User: The target is RaiA, a ribosome-associated translation inhibitor from Bacteroidota, and the binder is a nanobody.

Target sequence: MVIDFQSTNFKADRKLLDFISSKLAKLDHFHDRIVNATVYMKVDHVPDKNNKTLEIKINVADTQLFVTEHDRTFEAATDNALMALKNQLVKYKNRQVSS

Starting nanobody: QVQLVESGGGLVQAGGSLRLSCAASGRTYRIAAMGWFRQAQGKEREFVATIFDLSGDTYYTNSVKGRFTISRDDATNTVYLQMNSLKPEDTAIYYCAAEGGGASFFVPRRDGDYYWGQGTQVTVSS

Backbone model:
């Protein structure tokens, strides 16, 4: 899967990008029609410690899947996003088989 | 929690233009997408347009493509709907909507949980 990274108001280090890439690569084993992904990252300057926002756009066959997670770290947001994405990919695969 | 306030509705002649505004307040950093729905009298609320917060990607229902443009001012957390070439069938209450997060397969965003504004009336006379 081809992954594009974009960050707003900060520079994501290489270690963070490699972490996210390795996590998203696991989705290819889960679903064979994933075309590409774009990962958007933002840090908000607010009092809330959950000020990291991760949005992932995944192109799957003829549709798109979006997930947005907020957390204290981008790594935690990535893990939550992966869980949400896996759940939705299971629902998508079941709809293709059942209907 | 997020509050949405719409403005810009009104009466306009067919072929005219209006610009709707929706100002978001509260925990706006938790908004994943903002958009517009509309409800004509006697009909179900229907999707009009959405814009995603980080990507800036936009999506429109087919009946408004080429005529309506959604945009966002990140500095003010305000979303706009520029409506051009208005037709009588565009008459409806227009609702601003915001979605807080999670995964969604659908574009337009039919199945998400939304925060809603109170709505603004748009009336297009022939």
């Amino acid at each position: 899967m081809v992954i594009d990274f974009q960050s707003t108001n900060f520079k994501a280090d290489r270690k963070l990008l490699d972490f996210i890439s390795s996590k998203l690569a696991k989705l290819d084993h889960f679903h064979d029609r994933i075309v590409n992904a774009t990962v958007y990252m933002k840090v908000d300057h607010v009092p809330d410690k959950n000020n990291k926002t991760l949005e992932i756009k995944i192109n799957v066959a003829d549709t798109q899947l979006f997930v947005t997670e907020h957390d204290r770290t981008f790594e935690a947001a990535t893990d939550n996003a992966l869980m949400a994405l896996k759940n939705q990919l299971v629902k998508y695969k079941n709809r293709q088989v059942s209907s | 929690q997020v509050q949405l306030v719409e403005s810009g509705g009104g009466l306009v002649q067919a072929g005219g233009s209006l610009r709707l505004s929706c100002a978001a307040s509260g925990r706006t950093y938790r908004i994943a997408a903002m958009g517009w729905f509309r409800q004509a009298q006697g009909k179900e609320r229907e999707f009009v347009a959405t814009i995603f917060d980080l990507s800036g990607d936009t999506y429109y229902t087919n009946s408004v493509k080429g005529r309506f443009t959604i945009s966002r001012d990140d500095a003010t957390n305000t979303v706009y709907l520029q409506m051009n070439s208005l037709k009588p069938e565009d008459t409806a209450i227009y609702y601003c909507a915001a979605e807080g997060g999670g995964a969604s397969f659908f574009v337009p965003r039919r199945d998400g949980d939304y925060y809603w504004g109170q709505g603004t009336q748009v009336t297009v006379s022939s």

Which site are we looking at?

Advisor: It spans target strand residues Y40 to K42, T53 to E55, K57 and T63 to H70, plus helix residues A84, L85, Q88 and R95. Numbering runs sequentially along each chain, not by an antibody scheme, and every mutation is in the nanobody. All structures and binding effects here are computed predictions, not measurements.

User: What do F52N and D57S do in CDR2?

Advisor: The pair ranks lower, so the start remains the current lead. It removes an aromatic ring and a negative charge, but neither design docks reliably, so contacts cannot explain the result.

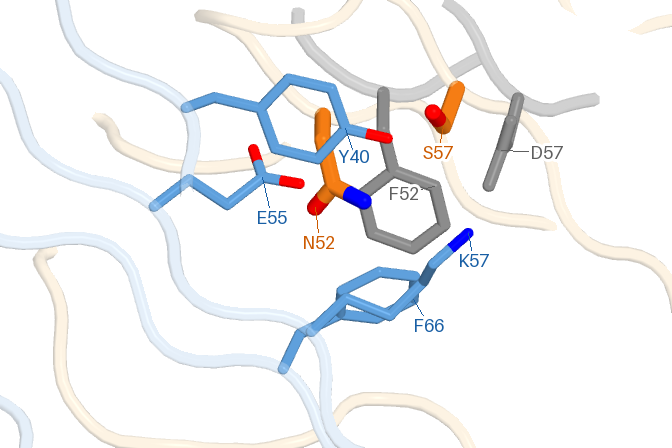
F52N and D57S with target Y40, E55, K57 and F66, showing old side chains in gray, new ones in orange and target residues in blue. Here and below, any dashes link polar atoms that lie close in one sampled model; the description keeps to bonds found in a majority of the models.

User: And L54Q, in the same loop?

Advisor: It is a poorer predicted binder and is dropped. Polar glutamine may suit this position less than leucine, though the binding mode is still unresolved.

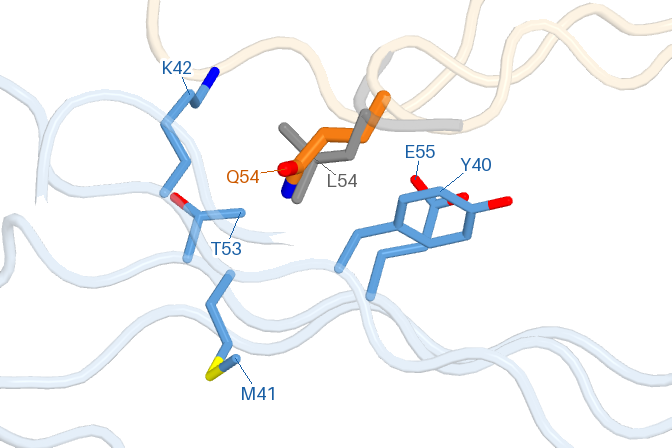
L54Q with target Y40, M41, K42, T53 and E55.

User: What about R30S in CDR1 with S104A in CDR3?

Advisor: This ranks higher and becomes the current lead, now with a credible pose. Binder S30 makes a backbone hydrogen bond to target H70, while binder A104 nestles against target V67, A84, L85 and Q88. A methyl group plausibly suits that largely nonpolar patch better than a hydroxyl, but the two mutations share the credit.

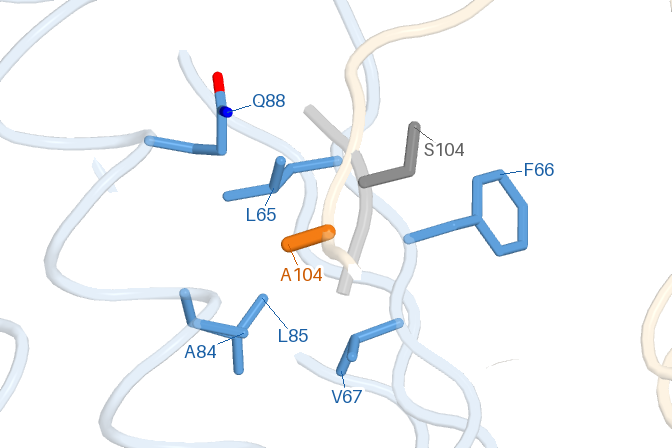
S104A with target V67, A84, L85 and Q88, the old binder overlaid on the new pose.

User: How does F106T fare in CDR3?

Advisor: It ranks lower and is not kept. The phenylalanine lies against target T63, L65, Q88 and Y92, and with the smaller threonine the pose becomes uncertain. Lost packing may contribute in this background.

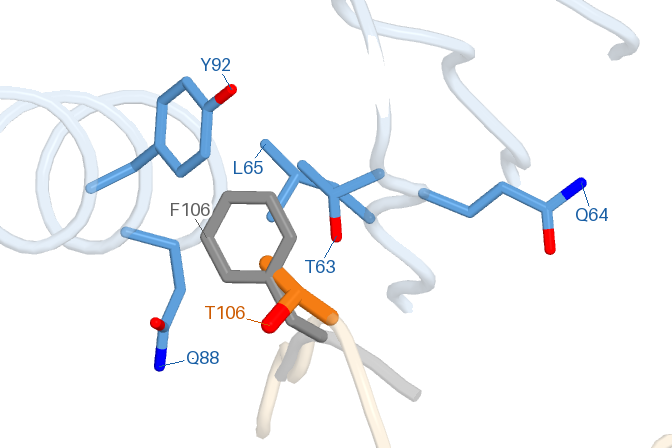
F106T with target T63, Q64, L65, Q88 and Y92.

User: And G101A together with F106T?

Advisor: That is a far better predicted binder, and both mutations enter the current lead. Binder A101 rests on target T68, which glycine only grazes, while binder T106 just brushes target T63, Q64 and L65.

Elsewhere, binder Y29 gains a backbone hydrogen bond to target H70. Binder D57 trades its salt bridge with target K57 for a hydrogen bond to Y40, near the like-charged E55. Binder A104 loses target V67, and binder V107 its backbone bond to target Q64. Only G101A separates this round from the previous one, so alanine appears decisive here, perhaps by adding packing and stiffening the loop.

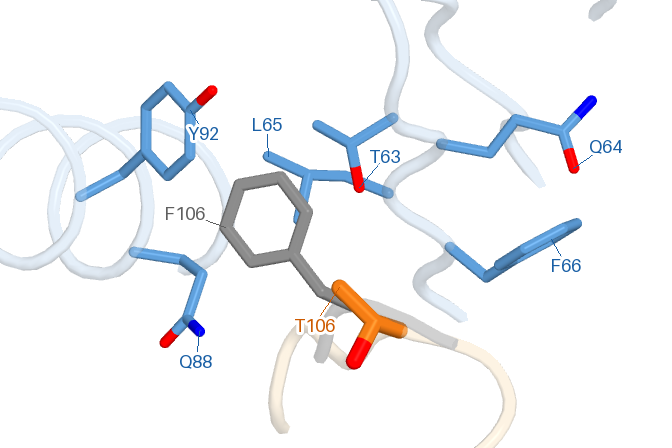
F106T with target T63, Q64, L65, F66, Q88 and Y92.

User: What comes of F52I and A103G?

Advisor: They give a poorer predicted binder, and neither stays. Phenylalanine at 52 contacts target E55 and F66, but isoleucine reaches only F66. Position 103 remains peripheral. Binder D57 regains its salt bridge but loses target Y40, and binder Y59 loses a hydrogen bond to target K57. Reduced packing or a looser CDR3 could be responsible.

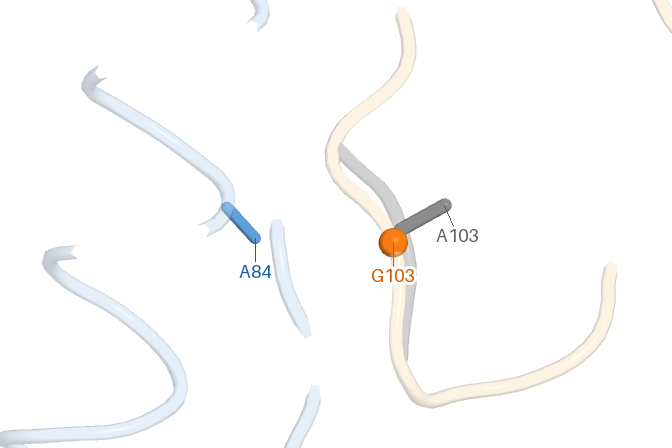
A103G with target A84.

User: What does A103E do?

Advisor: It ranks higher and joins the current lead. Like alanine, the glutamate only skims target F66, V67 and A84, so the contacts leave this gain unexplained.

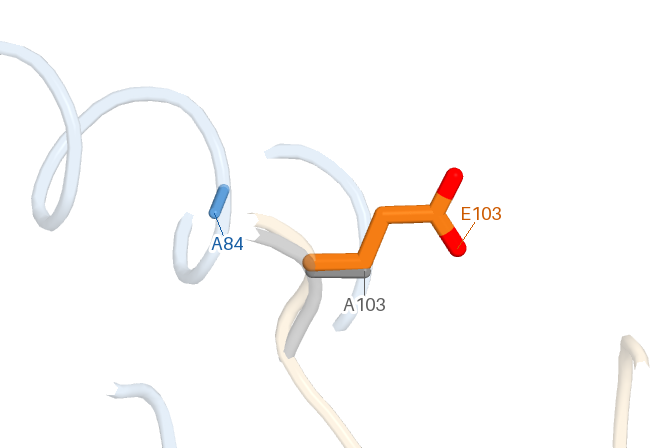
A103E with target A84.

User: How about F52L, L54T and Y59R in CDR2, plus D111Q in CDR3?

Advisor: The set ranks much lower, loses its defined pose and is discarded. In the current lead, binder F52 meets target E55 and F66, and binder L54 covers target Y40, K42, T53 and E55. Binder Y59 contacts target F66 and hydrogen-bonds to K57, while binder D111 grazes target K91. Shortening the leucine or putting arginine near a lysine could hurt, but no cause is isolated.

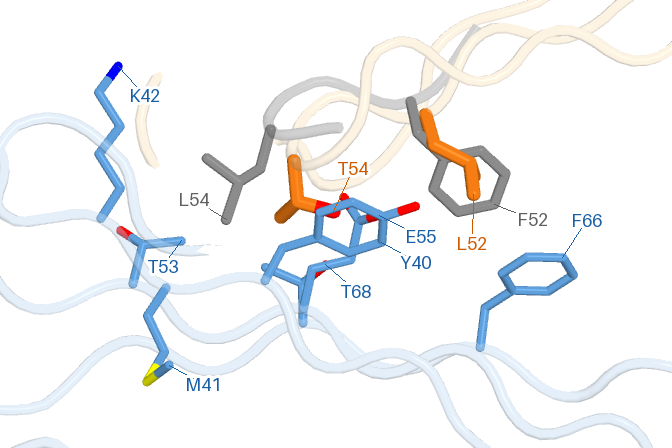
L54T and F52L overlaid on the earlier pose, with target Y40, K42, T53, E55 and F66.

User: And A32Y in CDR1 with F52R?

Advisor: This is a much poorer predicted binder with no dependable pose, so the current lead stands. Tyrosine may crowd target T68, where binder A32 sits, and arginine puts a charge where a nonpolar ring meets target F66.

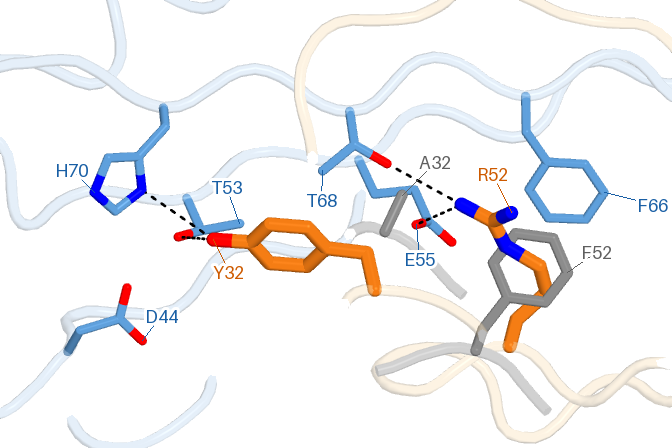
A32Y and F52R with target E55, F66, T68 and H70.

User: What happens with Y29F, F52L, D53W and D57E?

Advisor: Together they rank higher, and all four carry forward. Binder E57 keeps the hydrogen bond to target Y40 and adds packing and a salt bridge with target K57, without aspartate's close approach to E55. Its extra methylene probably gives it the reach.

Binder L52 preserves contact with target E55 and F66, binder W53 still only grazes target E55, and position 29 loses its backbone bond to target H70. D57E offers the clearest explanation, though it is not tested alone.

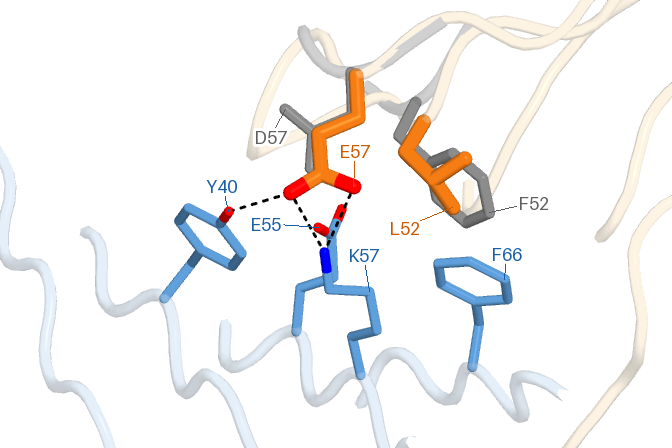
D57E and F52L with target Y40, E55, K57 and F66.

User: What about I31L in CDR1 with A104N?

Advisor: The variant ranks far lower, no longer docks convincingly and is set aside. Binder I31 has only slight contact with target T68, whereas binder A104 sits against target A84, L85 and Q88. Burying a polar amide there seems costly, although I31L may contribute.

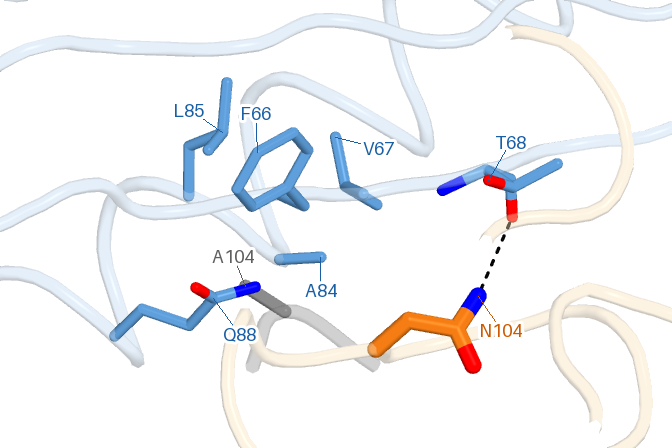
A104N with target V67, A84, L85 and Q88.

User: And F105H in CDR3?

Advisor: Histidine makes a poorer predicted binder, so phenylalanine stays. Both lie against target F66 and hydrogen-bond to it backbone to backbone. Binder A32 gains contact with F66 and binder V107 a backbone bond to target Q64, but binder Y59 loses F66. The larger, less polar ring probably suits this aromatic surface better.

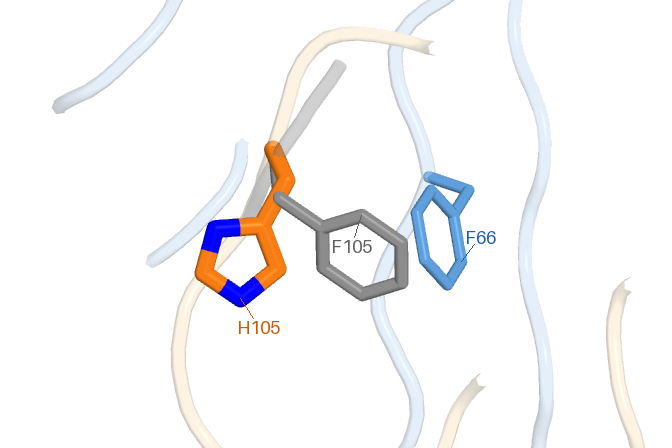
F105H with target F66.

User: How do S30T, S55F, A101D and A104N do?

Advisor: They rank much lower, leave the pose unresolved and are dropped. Binder S30 normally contacts target H70. S55F removes a hydroxyl that hydrogen-bonds to target E55, A101D brings charge against target T68, and A104N again places an amide at the helix patch. Any of these could matter.

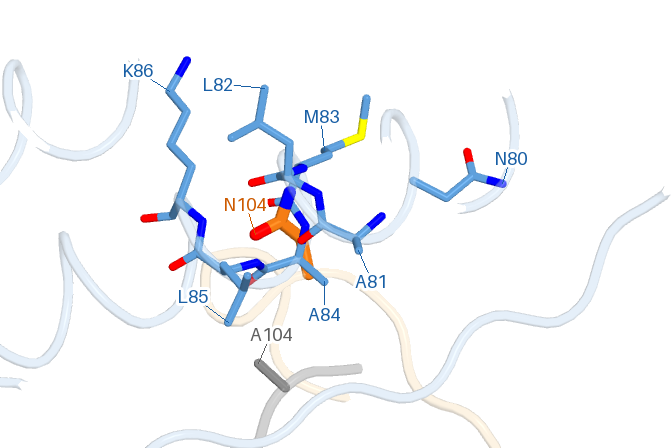
A104N overlaid on the earlier pose, with target N80 through K86.

User: What about I31Y and A32K?

Advisor: The result is a far poorer predicted binder without a settled pose, and neither is kept. Both original residues lie by target T68, with binder A32 making the firmer contact. Since both variants enlarging position 32 fare badly, space there may be tight, though each carries a second mutation.

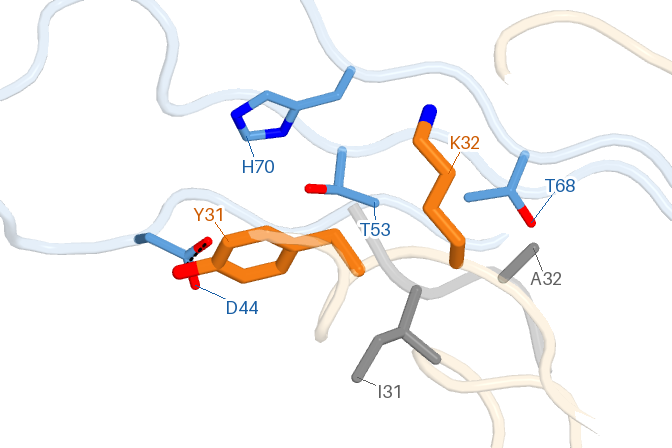
I31Y and A32K with target D44, T53, T68 and H70.

User: And L54M with G102Y in CDR3?

Advisor: This ranks far lower, leaving the current lead unchanged. Methionine keeps leucine's packing on target Y40, M41, K42, T53 and E55, but loses the backbone hydrogen bond to E55. Tyrosine retains glycine's backbone bond to target T68 and adds contact with E69 and H70. Meanwhile, binder A32 loses target T68 and binder E57 its packing on target K57. The added bulk may displace neighboring loops, but these modest changes do not fully explain the drop.

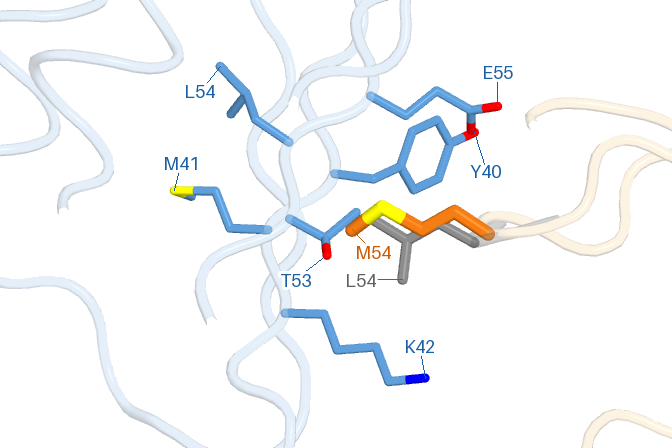
L54M with target Y40, M41, K42, T53, L54 and E55.

User: What do A101G and A104V do?

Advisor: They rank about level with the current lead, which is retained. Valine adds target L65 and V67 to alanine's contacts, and binder R110 gains a hydrogen bond to target T63. Glycine only brushes target T68, while binder A32 and E57 lose packing on target T68 and K57, respectively. Gains and losses may cancel, and alanine at 101 is evidently dispensable in this combination.

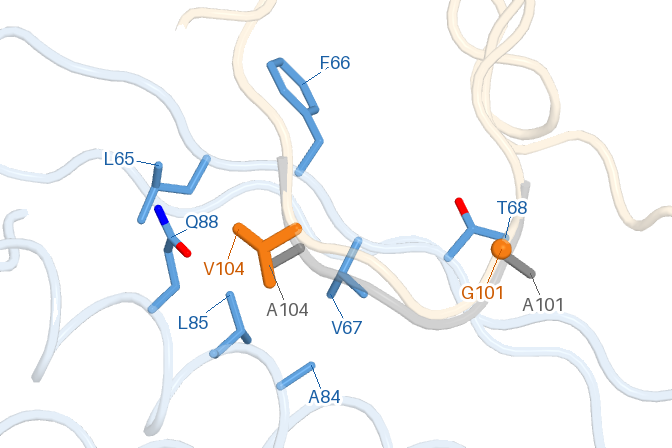
A104V and A101G with target L65, V67, T68, A84, L85 and Q88.

User: How about S30Y and S55A?

Advisor: The pair is a poorer predicted binder and is not adopted. Tyrosine keeps contact with target H70 and adds a hydrogen bond to D48, while binder F29 gains target D44, V46 and H70. Alanine keeps serine's contact with target Y40 and backbone bond to E55, but loses the side-chain bond to E55. Binder L54 and E57 also lose some packing. The CDR2 losses may outweigh the CDR1 gains.

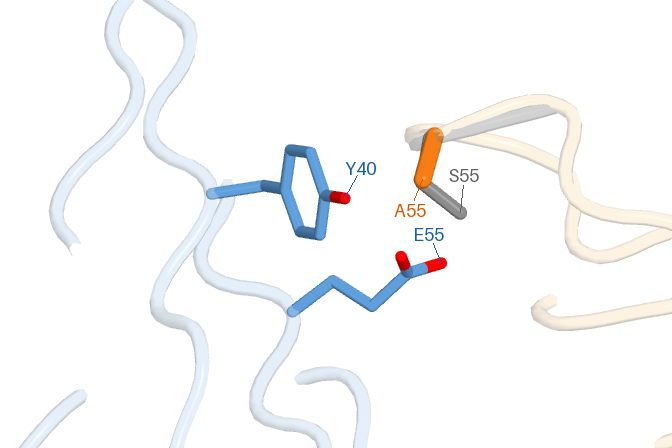
S55A with target Y40 and E55.

User: Which design is best overall, and what does this target want?

Advisor: The best carries Y29F, R30S, F52L, D53W, D57E, G101A, A103E, S104A and F106T. It is a far better predicted binder than the start, with a confidently modeled interface.

Final nanobody: QVQLVESGGGLVQAGGSLRLSCAASGRTFSIAAMGWFRQAQGKEREFVATILWLSGETYYTNSVKGRFTISRDDATNTVYLQMNSLKPEDTAIYYCAAEGAGEAFTVPRRDGDYYWGQGTQVTVSS

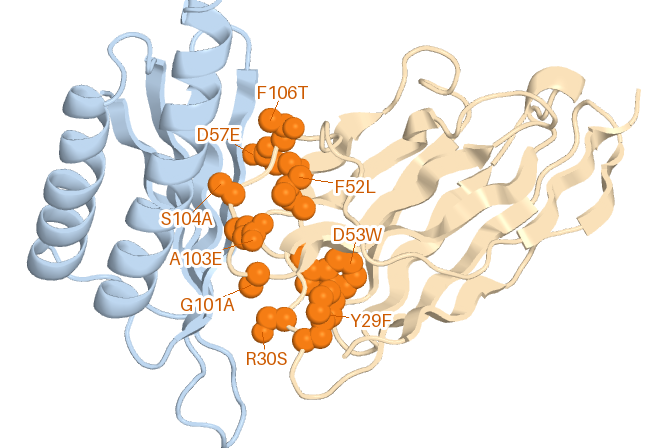
The final complex, with the target in pale blue, the binder in pale orange and side chains that differ from the start as orange spheres.

The predictions favor a CDR3 that pairs backbone to backbone with the target strand, binder G102 to target T68 and binder F105 to target F66. Target F66 is surrounded by binder L52, Y59, F105 and V107, suggesting nonpolar or aromatic partners. Small binder residues suit positions 32 and 101 beside target T68, and 30 beside H70. At binder position 104, alanine or possibly valine fits the helix patch.

In CDR2, the predictions favor leucine at 54 across the strands, serine at 55 bonding to target E55, and glutamate at 57 reaching target Y40 and K57. Glutamate is also favored at 103, for unclear reasons.

They disfavor glutamine at 54 and histidine at 105. Less certainly, since these mutations come in combinations, they argue against bulk at 32, 55 or 102, charge at 52 or 101, and asparagine at 104.